A lone phenylalanine, beside a cluster of basic residues, was the only aromatic side chain at this site on phosphoenolpyruvate--glycerone phosphotransferase from Oscillospiraceae. The binder was a 124-residue nanobody, edited by a script, and each step was compared with the reference, the best design up to that point. Every structure and binding verdict here came from computation rather than experiment.

The target sequence: MELTKENAQSFLLYLCEEMPKQEKRFCELDSVVGDGDHGVTITRGFTAAKEAVSSCNGTPEDLFAEMGDAMMAAMGGAIGPIYGTLFRAFSQAVSGKSRLSTEGLGDMFQQGLEEIKMVANVKEGQKTLVDALSPASAALRESAEKGFSPAEAMRQAACAAEEGAQATANMIARKGRARFLGEKSLGHQDAGATSLAELVRLMAEFLENQEGISI

The starting nanobody: QVQLVESGGSLVQPGGSLRLSCAASGRFFSSLAMGWFRQAPGKEREFVAAIDWSGSSTNYADSAKGRFTLSRDNTKNTVYLQMNSLKPDDTAVYYCAASVWGQDEDYFDDDGYWGQGTQVTVSS

A model of the two together, with the target as the first chain:
């Protein structure tokens, strides 16, 4: 993936245009184990990020940071600081780089995973977005070892994130408001894990289109 | 990691005022809701107040409402608890806590981020 200002901006704007299209689905998932507003919060965050990214004249590092900052300021609840942490970790990972190799994508996701686990004090298996992000990060590592292209690797990460999100239906929530449901959270996917998986799927779509892969 | 250090605890007379500070180390302070809890000898730890990461929303225990004011300065990575009209029942160790999950008292997990505490004693 090339890290020109134009390509990084196009990448982030693609995410900002596409994520709000799933608002209803995210709200429906969140209404079972949460407040029912996850999709509205996602839309608010990515709409604010679209404005910040569109008006940013800086480096790719600045674009990722502006996205994270705008999302944190616009989104309520834990999801704001968590997405803010993710994109600020990506900003640090792209700093001073002209491109991201498959290994670079793996490093970027691993840094995002580690920082989210720290700020939110979470582990895998606790029914959070980490349960989608952790498998995605592992899939990028494995893809780098196999010599996959960035687009091929991100597709593997998207599949792993989707499987991770689906697996949250078999978990009892240990964090956030959902933890008070206990066993009543079983049978329902975590909305945050599902939206993170959709984000990774959109990243894969963007890279596939750039590499000329029609799937 | 997030490390939390409380300061400002002392001995004060009933009706007096005291300001507690909690300084955070690390780069995540602006992403965290911050809270104050207290524990008197022989009692369970109880919630006092919490503030969201932006400072726009605060939550107070009934015992603190109207007497205590919680604020934060994200440029100094510090949260402040201004305590007025102090009573002997306010005597406790005061603990600072942090959470990404929000300013509801239930979001401050026992295995989360906590300071080591500062002693407040209200006595004549």
């Amino acid at each position: 993936m090339e890290l020109t200002k134009e390509n990084a901006q196009s990448f982030l704007l693609y995410l900002c245009e596409e994520m709000p299209k799933q608002e209803k689905r995210f709200c429906e998932l969140d209404s079972v184990v949460g407040d029912g507003d996850h999709g509205v919060t996602i839309t608010r965050g990515f709409t604010a990020a679209k404005e910040a990214v569109s008006s940013c004249n800086g480096t790719p590092e600045d674009l990722f940071a502006e996205m994270g900052d705008a999302m944190m300021a616009a989104m309520g609840g834990a999801i704001g600081p968590i997405y803010g942490t993710l994109f600020r970790a990506f900003s640090q990972a792209v700093s001073g780089k002209s491109r991201l190799s498959t290994e670079g994508l793996g490093d970027m996701f691993q840094q995002g995973l580690e920082e989210i686990k720290m700020v939110a004090n979470v582990k895998e298996g606790q029914k959070t977005l980490v349960d989608a992000l952790s498998p995605a990060s592992a899939a990028l590592r494995e893809s780098a070892e196999k010599g996959f292209s960035p687009a091929e690797a991100m597709r593997q990460a998207a599949c792993a994130a989707e499987e991770g999100a689906q697996a949250t239906a078999n978990m009892i929530a240990r964090k956030g408001r959902a933890r008070f449901l206990g066993e009543k959270s079983l049978g329902h996917q975590d909305a945050g894990a599902t939206s993170l998986a959709e984000l990774v799927r959109l990243m894969a779509e963007f890279l596939e289109n750039q590499e000329g892969i029609s799937i | 990691q997030v490390q939390l250090v409380e300061s400002g605890g002392s001995l004060v007379q009933p009706g007096g005022s005291l300001r507690l500070s909690c300084a955070a180390s690390g780069r995540f302070f602006s992403s965290l809701a911050m809270g104050w809890f207290r524990q008197a000898p022989g009692k369970e730890r109880e919630f006092v107040a919490a503030i969201d990461w932006s400072g726009s929303s605060t939550n107070y225990a009934d015992s603190a409402k109207g007497r205590f004011t919680l604020s934060r300065d994200n440029t100094k990575n510090t949260v402040y608890l201004q305590m007025n009209s102090l009573k002997p029942d306010d005597t406790a160790v005061y603990y600072c806590a942090a959470s990404v999950w929000g300013q509801d008292e239930d979001y401050f997990d026992d295995d989360g981020y906590w300071g080591q505490g500062t002693q407040v004693t209200v006595s004549s």

Numbering runs sequentially along each chain, not by an antibody scheme. At the start, CDR1 lay against the target helix bearing Glu115 and Val119, CDR2 sat by the target's Met72, and CDR3 reached from its Pro81 across to Lys175, Arg179 and that phenylalanine, Phe180.

Binding was first evaluated for V100I with D111R, both in CDR3, which were predicted to hurt it badly. The binder's Val100 had nestled among the target's Pro81, Ile82, Val119 and Ala120, whereas isoleucine kept only Pro81 and Ala120. Arginine at 111 lost a backbone hydrogen bond to target Asn121 and brought positive charge near target Lys175. Poor fit, repulsion or both could have been responsible.

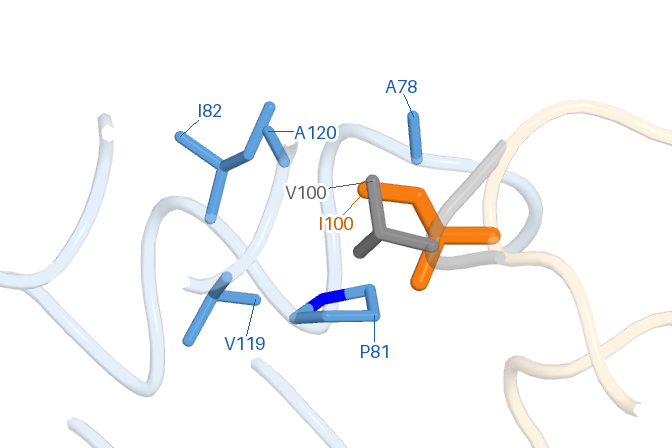
V100I among target Pro81, Ile82, Val119 and Ala120, with the old side chain gray, the new one orange and target residues blue. Dashes in these pictures mark polar contacts in a single prediction; only those that persist from model to model count as bonds in the text.

The G112P variant's modelled grip was no tighter or looser than before. Either residue at this CDR3 position only grazed target Asn121. Nearby, the binder's Asp110 gained a salt bridge to target Arg179 while its Asp109 lost one to target Lys175, perhaps an even trade. The starting design remained the reference.

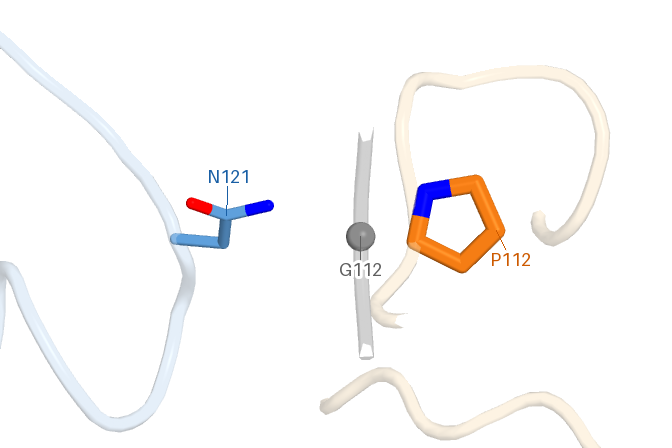
G112P beside target Asn121.

G112S with Y113K appeared, in the calculation, to compromise binding. Serine still just brushed target Asn121, but lysine gave up the hydrogen bond from the binder's Tyr113 to the backbone of target Met118 and found no lasting partner. That made the tyrosine the likelier loss, although the swaps were not separated.

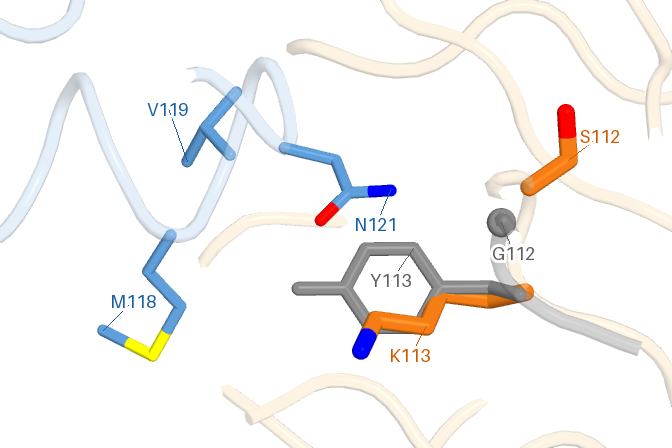
Y113K and G112S near target Met118, Val119 and Asn121.

Following W101H, predicted binding was sharply reduced. This CDR3 tryptophan had spanned the target's Ala78, Ile82, Ala120, Val122, Lys175 and Gly176, and hydrogen-bonded to the Ala120 backbone. Histidine reached only Ala78. Its smaller, more polar ring presumably could not fill a pocket that suited the broad indole, and tryptophan stayed.

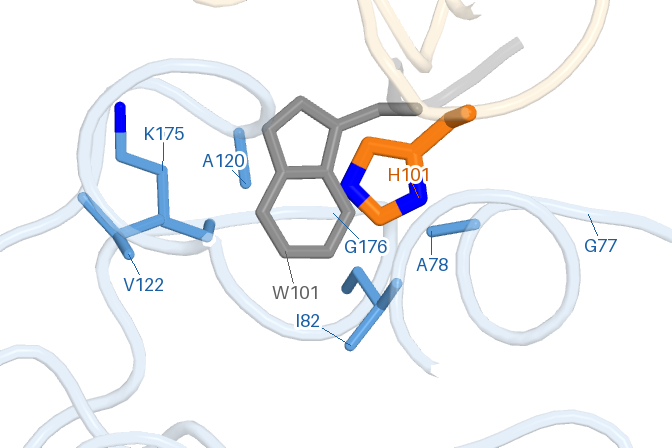
W101H amid target Ala78, Ile82, Ala120, Val122, Lys175 and Gly176.

Binding was next evaluated for Q103F, in CDR3, which was predicted to help. Neither glutamine nor phenylalanine made a persistent contact with the target, so the contacts offered no direct explanation. Elsewhere, the binder's Ser31 gained a hydrogen bond to target Thr85, and its Trp53 shifted from target Met72 and Ala73 toward Gly77. This variant became the reference.

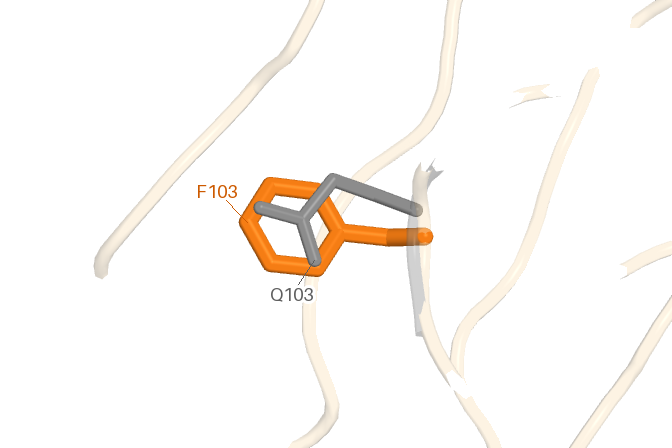
Q103F, with no target residue close enough to be drawn.

With W53H in CDR2 and W101M in CDR3, the modelled grip was far looser. Histidine kept target Pro81, exchanged Gly77 and Ala78 for Met72, and hydrogen-bonded to that methionine's backbone. The binder's new Met101 made a backbone hydrogen bond with target Ala78 but let go of Ile82, Ala120 and Thr128. This echoed the earlier loss of the indole, though the CDR2 swap may have contributed.

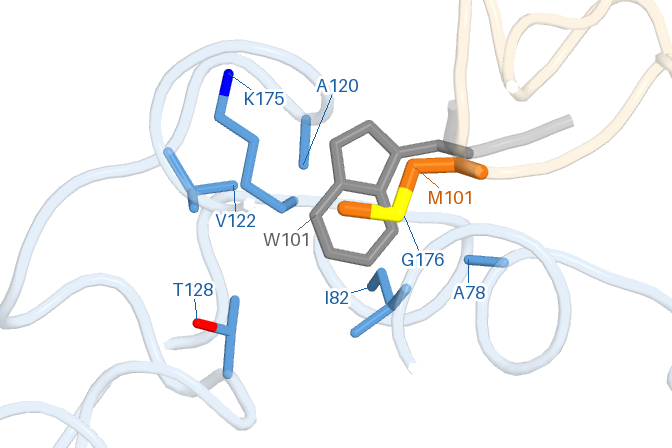
W101M amid target Ala78, Ile82, Ala120, Thr128, Lys175 and Gly176.

L32V with D106R appeared to compromise computed binding. In CDR1, the shorter valine no longer reached target Val119, and the binder's Phe28 came away from target Glu115 and Met118. In CDR3, arginine still leaned on target Phe180 but lacked the aspartate's backbone hydrogen bond to Arg179. Both loops lost something, so neither swap could be singled out.

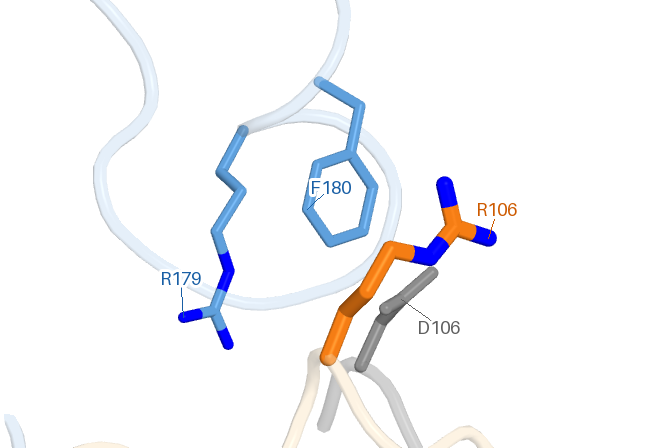
D106R beside target Arg179 and Phe180.

Following S30R, in CDR1, predicted binding was essentially unaltered. Serine had hydrogen-bonded to target Arg88. Arginine instead formed a salt bridge with target Asp69 while sitting close to the like charge of Arg88, and attraction and repulsion may have cancelled. The swap was not kept.

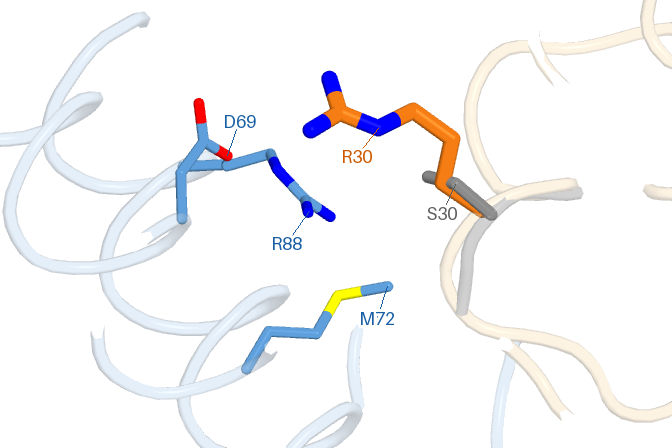
S30R near target Asp69, Met72 and Arg88.

The next step evaluated Y107H with D109G, which hurt modelled binding. Both sat where CDR3 met the target's basic patch. Histidine retained the tyrosine's contact with target Gly176 but not Arg177, and glycine erased the aspartate's salt bridges to target Lys175 and Arg179. The binder's Asp111 picked up a bridge to Lys175, apparently too little to compensate.

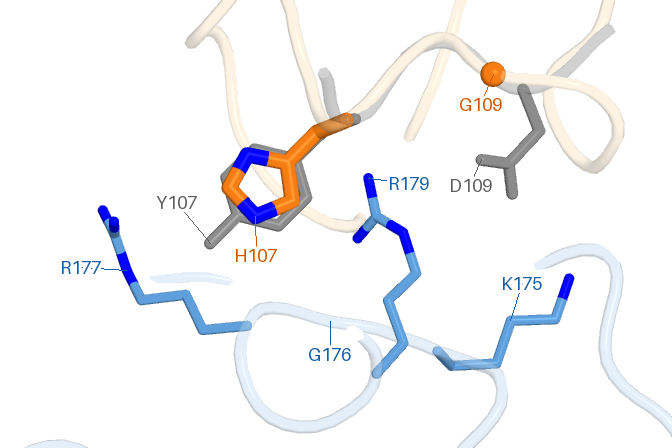
Y107H and D109G facing target Lys175, Gly176, Arg177 and Arg179.

The S31V variant's predicted grip was tighter than before. This CDR1 swap traded a hydrogen bond to target Thr85 for nonpolar contact with Met72 and Pro81, and the binder's Trp53 returned to target Met72 and Ala73. Covering that greasy surface was probably worth more than the hydroxyl's bond. Val31 joined Phe103 in the reference.

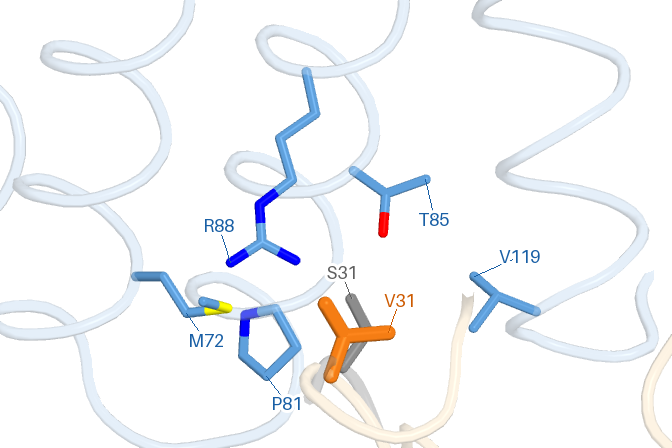
S31V among target Met72, Pro81, Thr85, Arg88 and Val119.

L32F with W53Y appeared to boost computed binding. Phenylalanine preserved the leucine's contact with target Val119, which the binder's Val31 now reached too. Tyrosine lay against target Met72 and Pro81, as tryptophan had, and gave up Ala73 while adding hydrogen bonds to the backbones of Met72 and Gly76. A ring tipped with a hydroxyl plausibly suited this mix of nonpolar surface and open backbone, but the gain belonged to the pair, and both were carried forward.

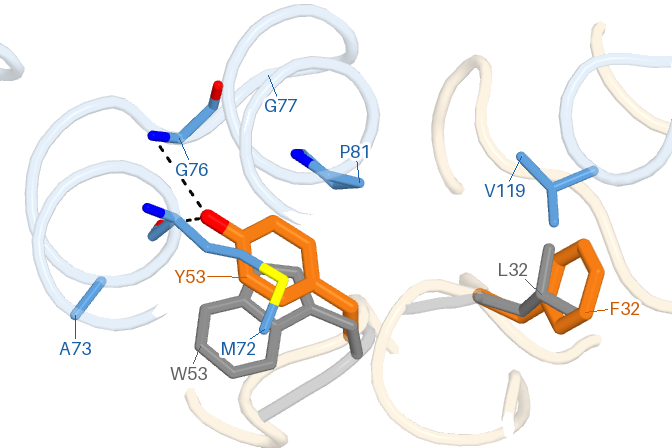
W53Y and L32F with target Met72, Gly76, Pro81 and Val119.

Following S30T, expected binding was about the same. Threonine offered a hydroxyl just as serine did and kept the hydrogen bond to target Arg88, while its extra methyl found nothing new. The reference retained serine.

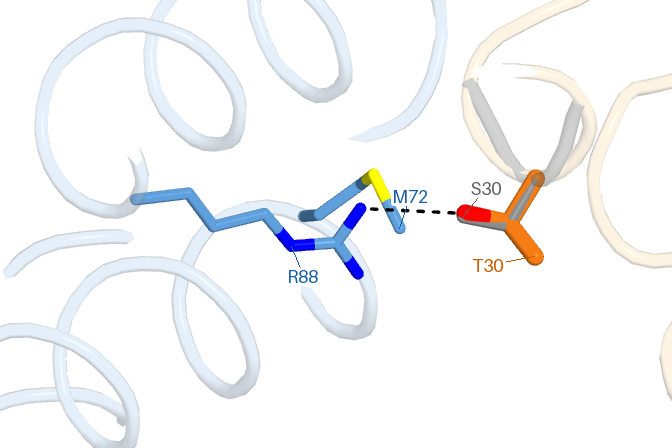
S30T beside target Met72 and Arg88.

Binding was then evaluated for V31R, which was predicted to hurt. Arginine still touched target Pro81 and Val119 and hydrogen-bonded to Thr85, but it lost Met72, and the binder's Ser30 lost its bond to target Arg88. As with serine at 31, a polar link to Thr85 seemed a poor substitute for valine's compact hydrophobic fit.

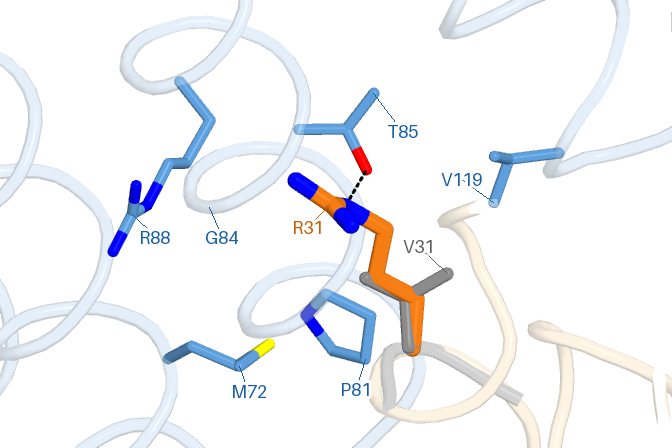
V31R among target Met72, Pro81, Thr85, Arg88 and Val119.

The S30W variant's modelled grip was looser than the reference's. Tryptophan spread over target Met72, Gly84 and Arg88 but gave up the hydrogen bond to Arg88, and the binder's Tyr53 parted from target Gly76. Since the long, flexible arginine had been tolerated here, the trouble may have been rigid bulk with no polar partner.

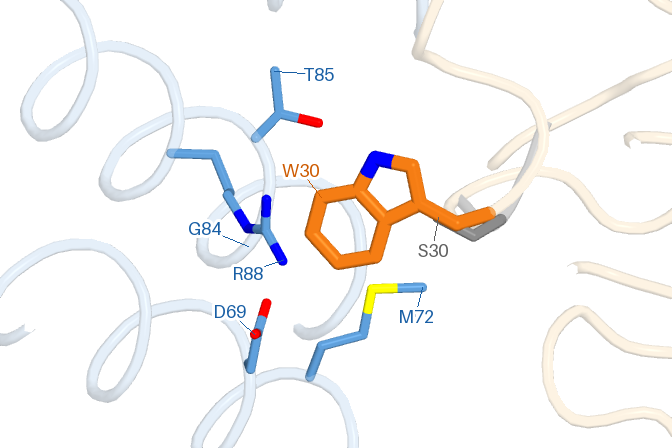
S30W near target Met72, Gly84 and Arg88.

F28L with Y53P appeared to compromise predicted binding severely. In CDR1, Phe28 had lain along target Glu115, Met118 and Val119, and leucine held only Val119. In CDR2, proline kept none of the tyrosine's contacts. The binder's Arg27 and Ser30 also lost their hydrogen bonds to target Gln92 and Arg88, suggesting that the two swaps together unseated this side of the interface.

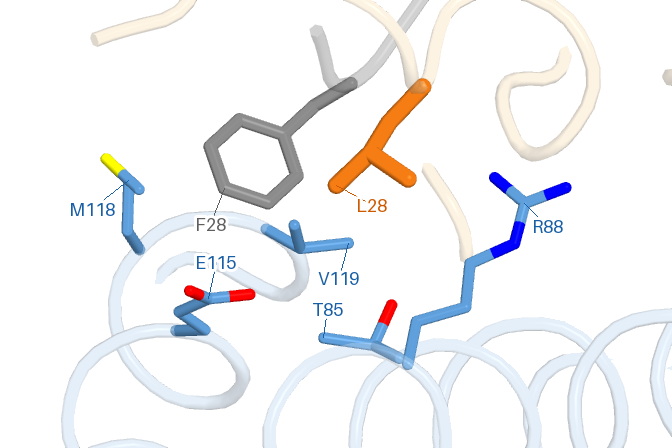
F28L beside target Glu115, Met118 and Val119.

Following S30D, computed binding was effectively unaltered. Aspartate turned the hydrogen bond with target Arg88 into a salt bridge, while the binder's Tyr113 lost its packing against target Met118. The cost of stripping water from the charges may have offset their attraction, and serine stayed.

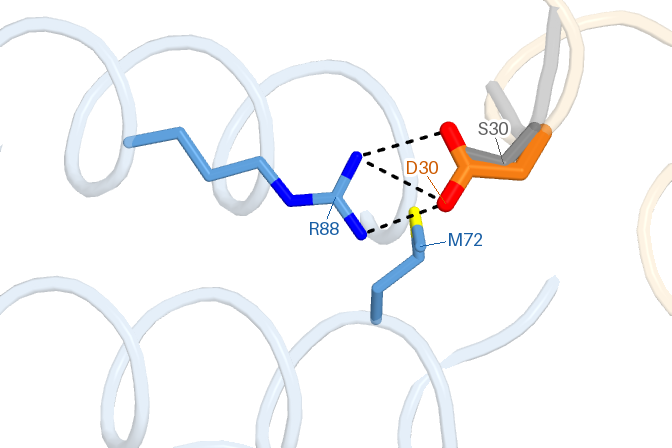
S30D beside target Met72 and Arg88.

The best design overall carried S31V, L32F, W53Y and Q103F. It was predicted to bind far better than the start, and its interface was modelled with confidence.

Its sequence: QVQLVESGGSLVQPGGSLRLSCAASGRFFSVFAMGWFRQAPGKEREFVAAIDYSGSSTNYADSAKGRFTLSRDNTKNTVYLQMNSLKPDDTAVYYCAASVWGFDEDYFDDDGYWGQGTQVTVSS

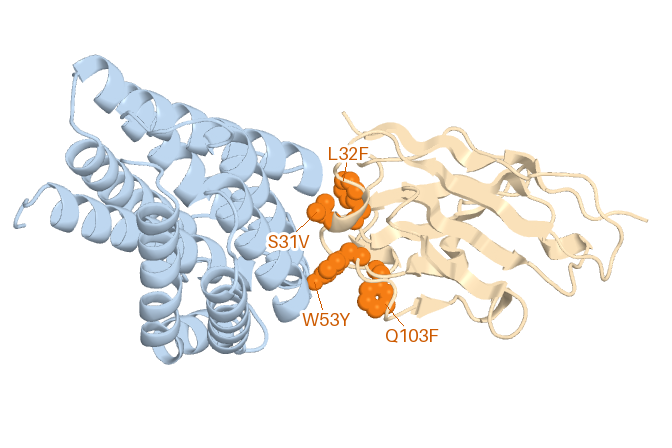
The whole final complex, with the target pale blue, the binder pale orange and the side chains changed by S31V, L32F, W53Y and Q103F as orange spheres.

The predictions favored a hydrophobic core with polar partners around it. The clearest requirements on the binder were Trp101, filling the pocket by target Ile82 and Ala120, and a compact nonpolar residue at 31, against target Met72 and Pro81. Paired swaps also supported the binder's Val100, aromatics at 28 and 32 over target Val119, and tyrosines at 53 and 113 bonding to target backbone. Facing the target's basic patch, they favored keeping the binder's Tyr107 and aspartates at 106, 109 and 111, though none was tested alone. The binder's Phe103 helped for no evident reason, and position 30 accepted serine, threonine, aspartate or arginine. The changes to avoid, on these predictions, were shrinking Trp101, placing tryptophan at 30 or arginine at 31, and combinations that stripped contacting aromatics or added positive charge to CDR3.